The target is an MSP domain-containing protein from a Desulfobacteraceae bacterium, possibly a single domain of it: MNPKVARLIGQAGDTIETDITITPPAINKFDITSVEAKDGAHIRFKMGEKVKSDPQRFILHISNLKPDPGRYFDKITLTTTSTLSPEISIRVFGIIREK

The starting nanobody, numbered sequentially along the chain rather than by an antibody scheme: EVQLVESGGGVVQPGGSLRLSCVASRIPVGRYSMAWYRQTPGNQRDWLATIFRYGWTNYADSVKGRFTVSRDNAKNTVYLQMNSLRPEDTALYYCRDERHGYWGQGTLVTVSS

This is the structural model for those sequences.
Amino acid sequence: MNPKVARLIGQAGDTIETDITITPPAINKFDITSVEAKDGAHIRFKMGEKVKSDPQRFILHISNLKPDPGRYFDKITLTTTSTLSPEISIRVFGIIREK
Amino acid sequence: EVQLVESGGGVVQPGGSLRLSCVASRIPVGRYSMAWYRQTPGNQRDWLATIFRYGWTNYADSVKGRFTVSRDNAKNTVYLQMNSLRPEDTALYYCRDERHGYWGQGTLVTVSS
Repeated sequence: MNPKVARLIGQAGDTIETDITITPPAINKFDITSVEAKDGAHIRFKMGEKVKSDPQRFILHISNLKPDPGRYFDKITLTTTSTLSPEISIRVFGIIREK
Repeated sequence: EVQLVESGGGVVQPGGSLRLSCVASRIPVGRYSMAWYRQTPGNQRDWLATIFRYGWTNYADSVKGRFTVSRDNAKNTVYLQMNSLRPEDTALYYCRDERHGYWGQGTLVTVSS
């Protein structure tokens, strides 16, 4: 699987969210057993419900929590049941501008 | 020092229920992914369920619909409610702090007539 990047770009005070889709290959099906941020100070993250038509697809919802202008970087690590892909990393970049 | 202490294991008949508890010290269970695993002799620990930060959950297919993970942040405790138990659920059950990799010592569940 290729590395994923989540960009949270917008104006202070606005709702700023993005989604990351994780689709395991058919030959390497797995479940997500944890989702953790390295820092976690400026983001909220939540795994969405599995899609019944594609039960192997996972959607991670990521939201900005920074109330003031500024930039931040973070990393979300997902742990899986796969021995081939035991961890999935998502780089997070926040760019929060003045209104 | 971080400690996770499981309890609530015991002997139960097929079709019965048990609630396991995992009391944590020195980490807030509400901030991190907390998970339950089980292990039978000679096998790897199998993931069963996770309660993630902000309260959403995920389950292994083998237990979905029968097991429910929850937590009480005021008591700093994670629970595993196990219903409709089967002999194959017999195992040593562990909770785990998925952020830091800490394991509890386990609590034994035996499902037998």

All structures and binding effects described here are computed, not measured.

The first design makes the substitution W56S in the binder's CDR2, and it ranks far lower than the starting nanobody. Trp56 lies against target Val35, Lys46 and Met47, whose hydrocarbon portions suit a broad indole ring. With serine there, no reliable binding pose emerges. A plausible reading is that the starting design depends on this packing and cannot spare it. The start remains the running best.

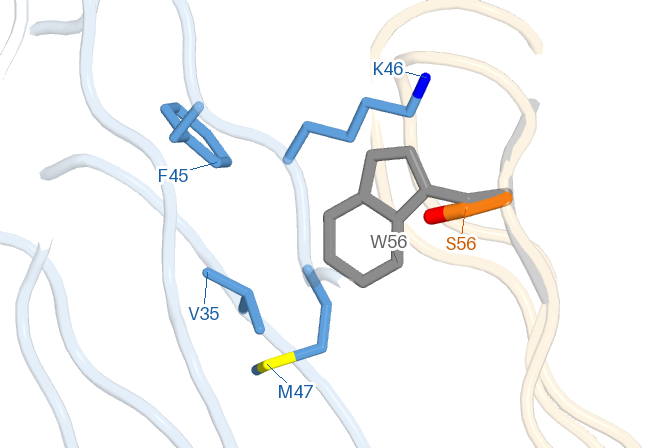
W56S is laid onto the starting pose near target Val35, Phe45, Lys46 and Met47, with the old side chain in gray, the new one in orange and the target's residues in blue. The close-ups each come from a single predicted structure, whose polar contacts are dashed; some don't hold up in repeat predictions, and the text doesn't count them.

Next comes Y32H in CDR1, which scores about level with the running best. Tyr32 only grazes target Glu36, and the histidine does the same. Either ring could donate a hydrogen bond to a carboxylate, but neither appears well placed to do so in this design. The substitution is not kept.

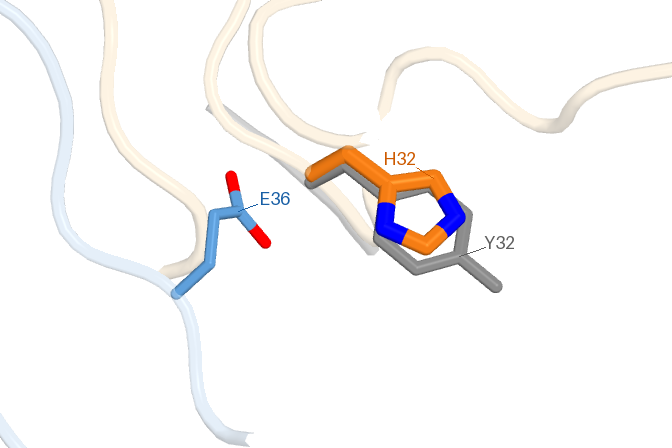
Y32H is shown beside target Glu36.

For F52N, in CDR2, the predicted effect is strongly negative. Phe52 rests on target Thr33, Ser34 and Val35, consecutive residues of a strand. Asparagine is smaller and polar, and the variant cannot be placed on the target with any certainty. The phenyl ring probably provides a nonpolar cover for this stretch that an amide cannot reproduce, and Phe52 stays.

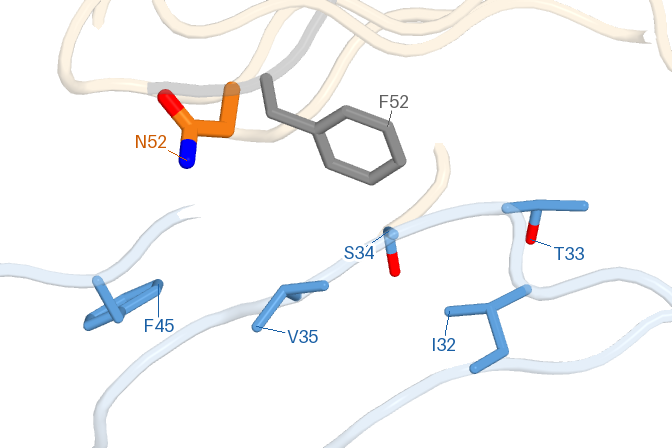
F52N is shown with target Ile32, Thr33, Ser34, Val35 and Phe45.

In CDR3, the design with E98R comes out behind in the prediction. Glu98 leans on target Ser34 without forming a hydrogen bond or salt bridge. Arginine reverses the charge and lengthens the side chain, leaving the pose uncertain. There are thus no dependable new contacts to interpret, though a long charged group may be hard to accommodate so close to the target strand. The running best is unchanged.

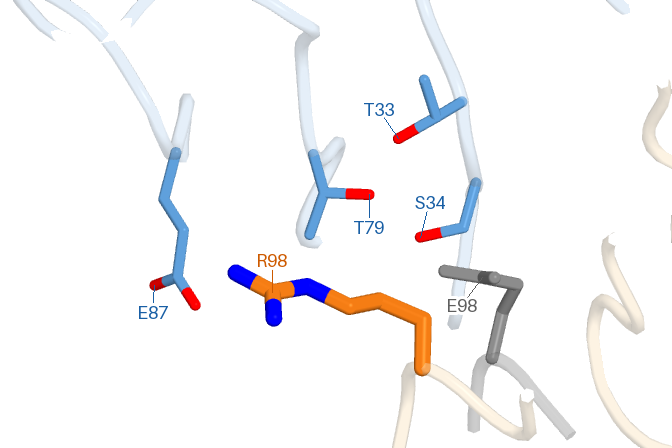
E98R is shown with target Thr33, Ser34, Thr79 and Glu87.

The CDR2 substitution N58F is inferior by the score. Asn58 forms a hydrogen bond with the backbone of target Ile32, in a loop just before the strand that Phe52 covers. A phenyl ring cannot make that bond and needs more room, and the modelled complex is no longer trustworthy. Either the lost bond or the added bulk could be responsible, and the asparagine is retained.

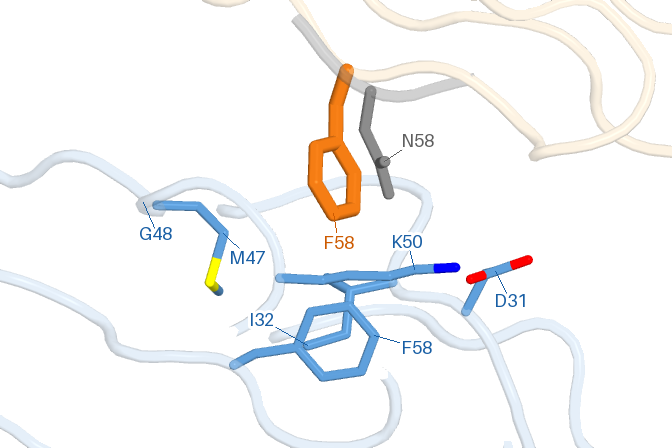
N58F is shown among target Asp31, Ile32, Met47, Gly48, Lys50 and Phe58.

With E98G in CDR3, the design comes out far ahead in the prediction. The glutamate's contact with target Ser34 disappears, and Gly98 merely brushes target Glu36. The neighbors adjust as well: binder Tyr32 now settles against Glu36, while binder Arg99 loses its contact with that residue.

So modest an exchange of contacts does not by itself explain so large a gain. Glycine may relieve crowding, let CDR3 take a more suitable shape, or remove a negative charge from the vicinity of Glu36. The poor result with arginine suggests that charge is not the whole story and that small size matters. This design becomes the running best.

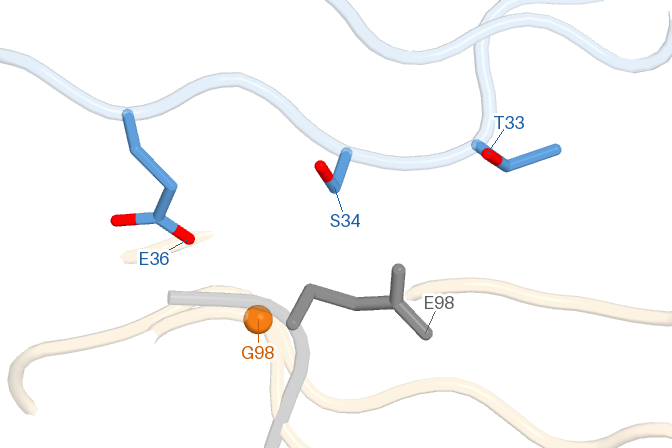
E98G is shown with target Thr33, Ser34 and Glu36.

Adding F52G to that design makes it rank far lower. Glycine strips away the ring that covers target Thr33, Ser34 and Val35, and no credible pose is found. Both a polar replacement and outright removal of the side chain have now cost a great deal, which suggests that Phe52 is a hydrophobic anchor. The running best keeps it.

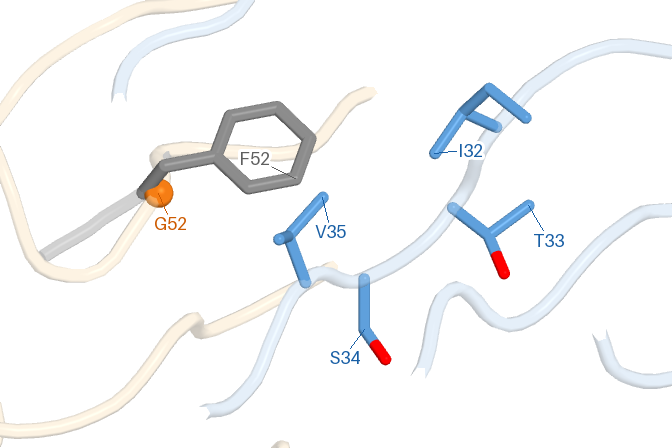
F52G is laid onto the running best's pose beside target Ile32, Thr33, Ser34 and Val35.

Y32H is then tried with Gly98 in place, and the predicted effect is positive. In this background Tyr32 already lies against target Glu36. Histidine preserves that packing and adds a hydrogen bond, for which an imidazole NH and a carboxylate are natural partners.

The same substitution made no difference while position 32 hardly reached the target. E98G seems to have brought it close enough for its chemistry to count, so a neutral substitution can be worth revisiting once its surroundings move. The running best is now Y32H+E98G.

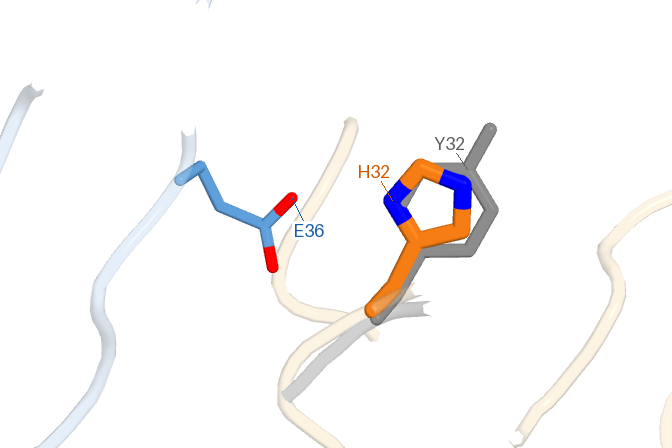
Y32H is shown in the Gly98 background next to target Glu36.

The design carrying Y59D, in CDR2, ranks about the same as the running best. Neither tyrosine nor aspartate makes a lasting contact with the target, although the adjacent binder residue, Asn58, does. Even a drastic change from aromatic to acidic can evidently pass unnoticed when the side chain lies outside the interface. Tyr59 is left in place.

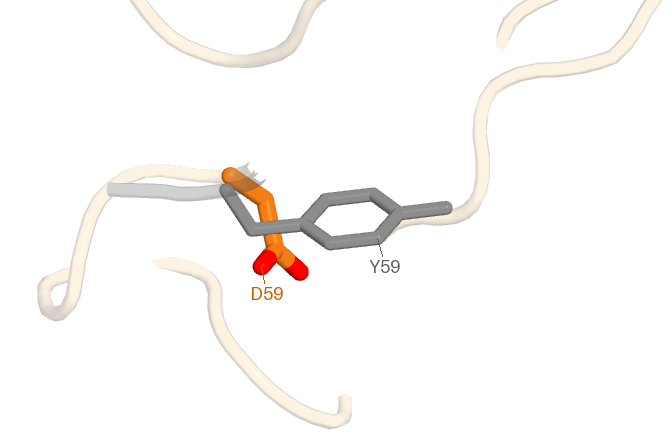
Y59D is shown with no target residue close enough to be drawn.

Y54M, also in CDR2, comes out behind in the prediction. In the running best, Tyr54 spans target Arg44 and Phe45 on another strand. Methionine still reaches Arg44 but no longer touches Phe45. A flat aromatic ring is well suited to lying along an arginine side chain, and a narrow, flexible thioether probably covers this surface less fully. The tyrosine stays.

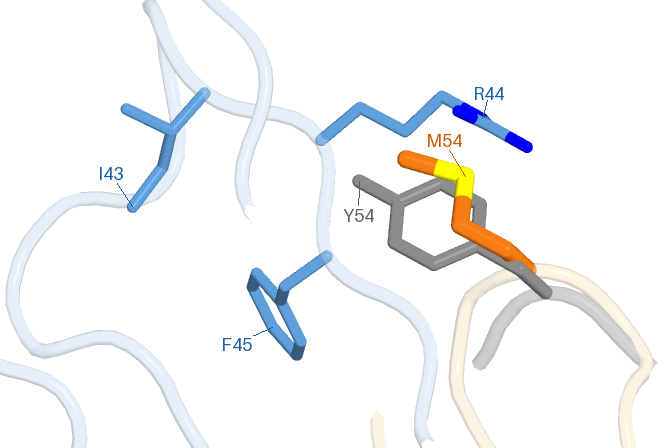
Y54M is shown with target Ile43, Arg44 and Phe45.

For the CDR2 substitution T50S, the predicted effect is essentially neutral. Thr50 both hydrogen-bonds to the backbone of target Thr33 and packs against that residue. Serine keeps the hydroxyl and its bond but, lacking the methyl group, gives up the packing. The methyl therefore seems to add little. The hydroxyl may matter more, though this design does not test its removal. Thr50 is retained.

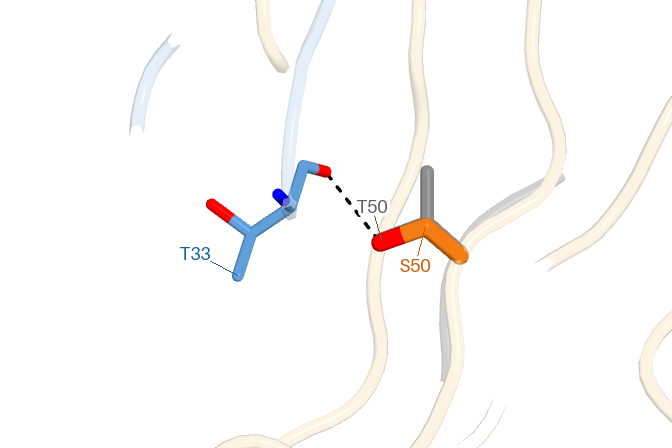
T50S is shown beside target Thr33.

W56S is now made on the Y32H+E98G background, where it is superior by the score. The tryptophan's packing on target Val35, Lys46 and Met47 is lost, and the serine hydroxyl instead forms a hydrogen bond to the backbone of Met47. Nearby rings take up some of the vacated surface: binder Phe52 gains contact with target Ile32 and Met47, and binder Tyr54 with target Lys46. In exchange, Phe52 leaves target Thr33, and binder Ser33 loses its side-chain hydrogen bond to target Glu36.

This is the substitution that ranked far lower in the starting nanobody. One interpretation is that His32 and Gly98 hold the complex well enough for CDR2 to repack without the indole, although their separate roles in this reversal are untested. The running best becomes Y32H+W56S+E98G.

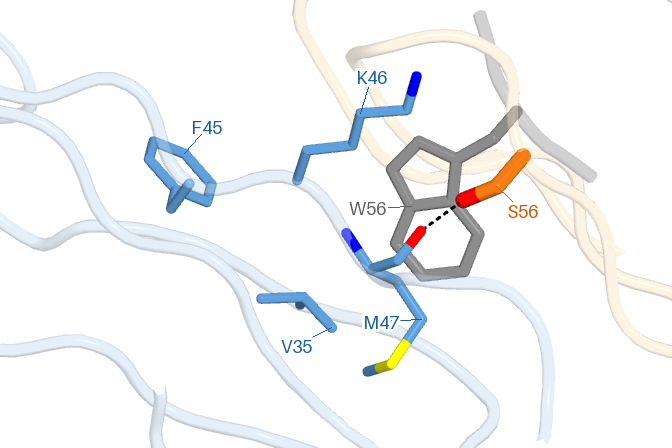
W56S is shown in the Y32H+E98G background with target Val35, Phe45, Lys46 and Met47.

At the same position, S56R ranks far lower than the running best. The short serine bonds to the backbone of target Met47, whereas the arginine variant yields no dependable pose. Size alone is an incomplete explanation, since tryptophan can occupy this site. More likely, a long, flexible, charged chain supplies neither the close backbone bond nor the indole's broad packing. Ser56 stays.

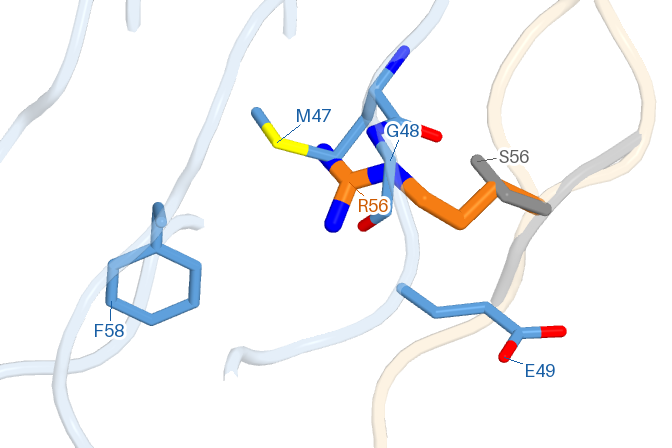
S56R is laid onto the running best's pose near target Met47, Gly48, Glu49 and Phe58.

N58Q in CDR2 has a strongly negative predicted effect. By this stage Asn58 hydrogen-bonds to target Asp31 as well as to the backbone of target Ile32. Glutamine offers the same amide on a chain one methylene longer, yet the placement of the binder becomes doubtful. Taken with N58F, this suggests that the site needs a polar group at just the right reach, and that a chemically conservative substitution can still be geometrically disruptive. The running best keeps Asn58.

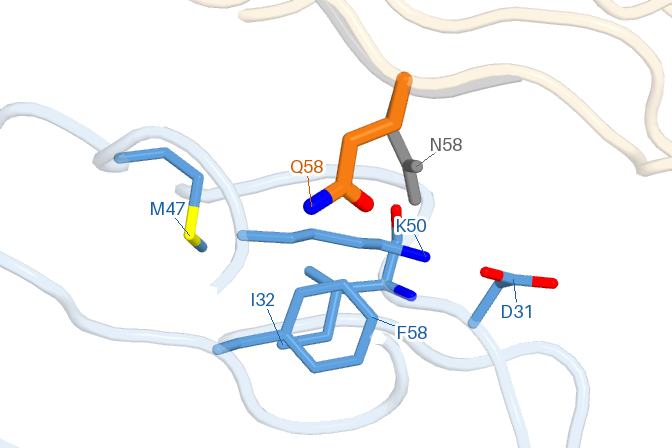
N58Q is laid onto the running best's pose among target Asp31, Ile32, Met47, Lys50 and Phe58.

The design with S56L is inferior by the score. Leucine nestles against target Met47 and Glu49, but its side chain cannot form the serine's hydrogen bond to the Met47 backbone. The new packing, some of it against an acidic residue, apparently does not repay that loss. The substitution is dropped.

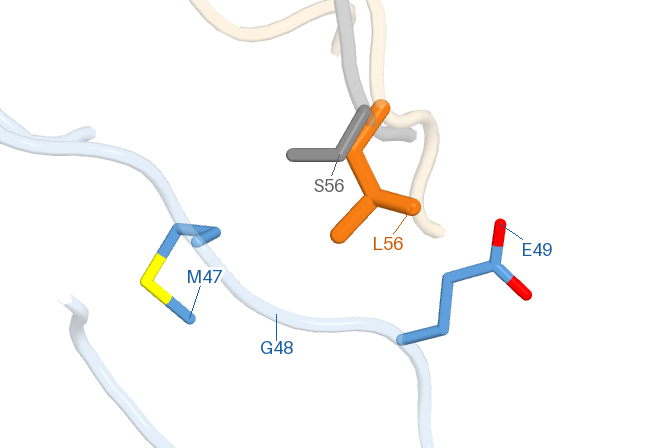
S56L is shown with target Met47, Gly48 and Glu49.

With S56N, the design comes out even with the running best in the prediction. Asparagine preserves the hydrogen bond to the backbone of target Met47 and also touches target Lys46. Elsewhere, binder Tyr54 gains a hydrogen bond to the backbone of target Phe45, while binder Phe52 loses contact with target Ile32 and binder Asn58 loses its bond to target Asp31. These changes appear to cancel. The tie supports the idea that a short polar side chain able to bond to the Met47 backbone suits this position, and Ser56 is kept.

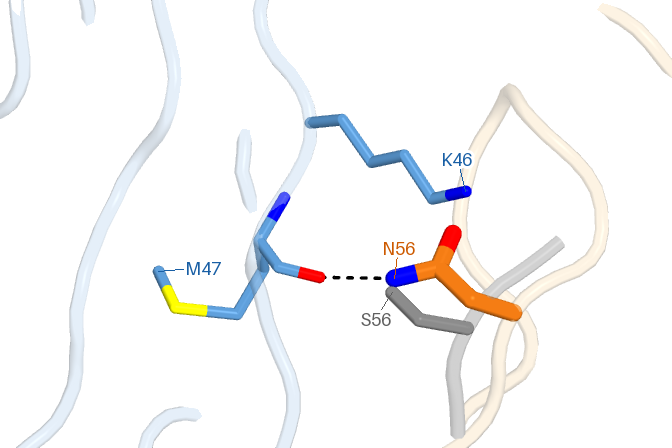
S56N is shown with target Lys46 and Met47.

The best design overall is Y32H+W56S+E98G, which ranks far higher than the start and has a confidently predicted interface. Its sequence is: EVQLVESGGGVVQPGGSLRLSCVASRIPVGRHSMAWYRQTPGNQRDWLATIFRYGSTNYADSVKGRFTVSRDNAKNTVYLQMNSLRPEDTALYYCRDGRHGYWGQGTLVTVSS

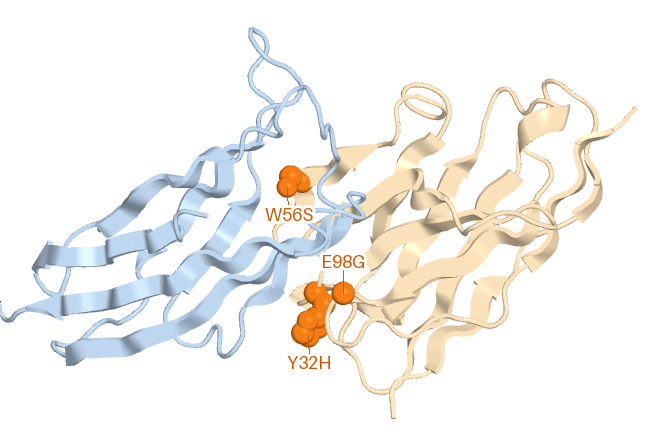
The final complex is shown with the target in pale blue, the binder in pale orange and the side chains that differ from the start as orange spheres.

For this target, the predictions favor a binder that pairs aromatic packing with short hydrogen-bonding side chains, mostly from CDR2. Phenylalanine is preferred at binder position 52, covering target Ile32, Ser34, Val35 and Met47, and tyrosine at 54, lying along target Arg44, Phe45 and Lys46. Around these rings, the favored residues bond to the target's backbone: threonine or serine at 50 to Thr33, asparagine at 58 to Ile32 (and also to Asp31), and serine or asparagine at 56 to Met47. Binder Ser33, Trp47 and Arg53 also contact the target, but their preferences are untested.

Near target Glu36, the predictions favor glycine at binder position 98 and, with it, histidine at 32. Context matters, since histidine helps only alongside Gly98, and serine at 56 helps only in the design that already carries both. The modelled results argue against removing the rings at 52 or 54, enlarging Asn58, placing a long charged side chain at 98, or putting arginine or leucine at 56, and they suggest little to gain at position 59.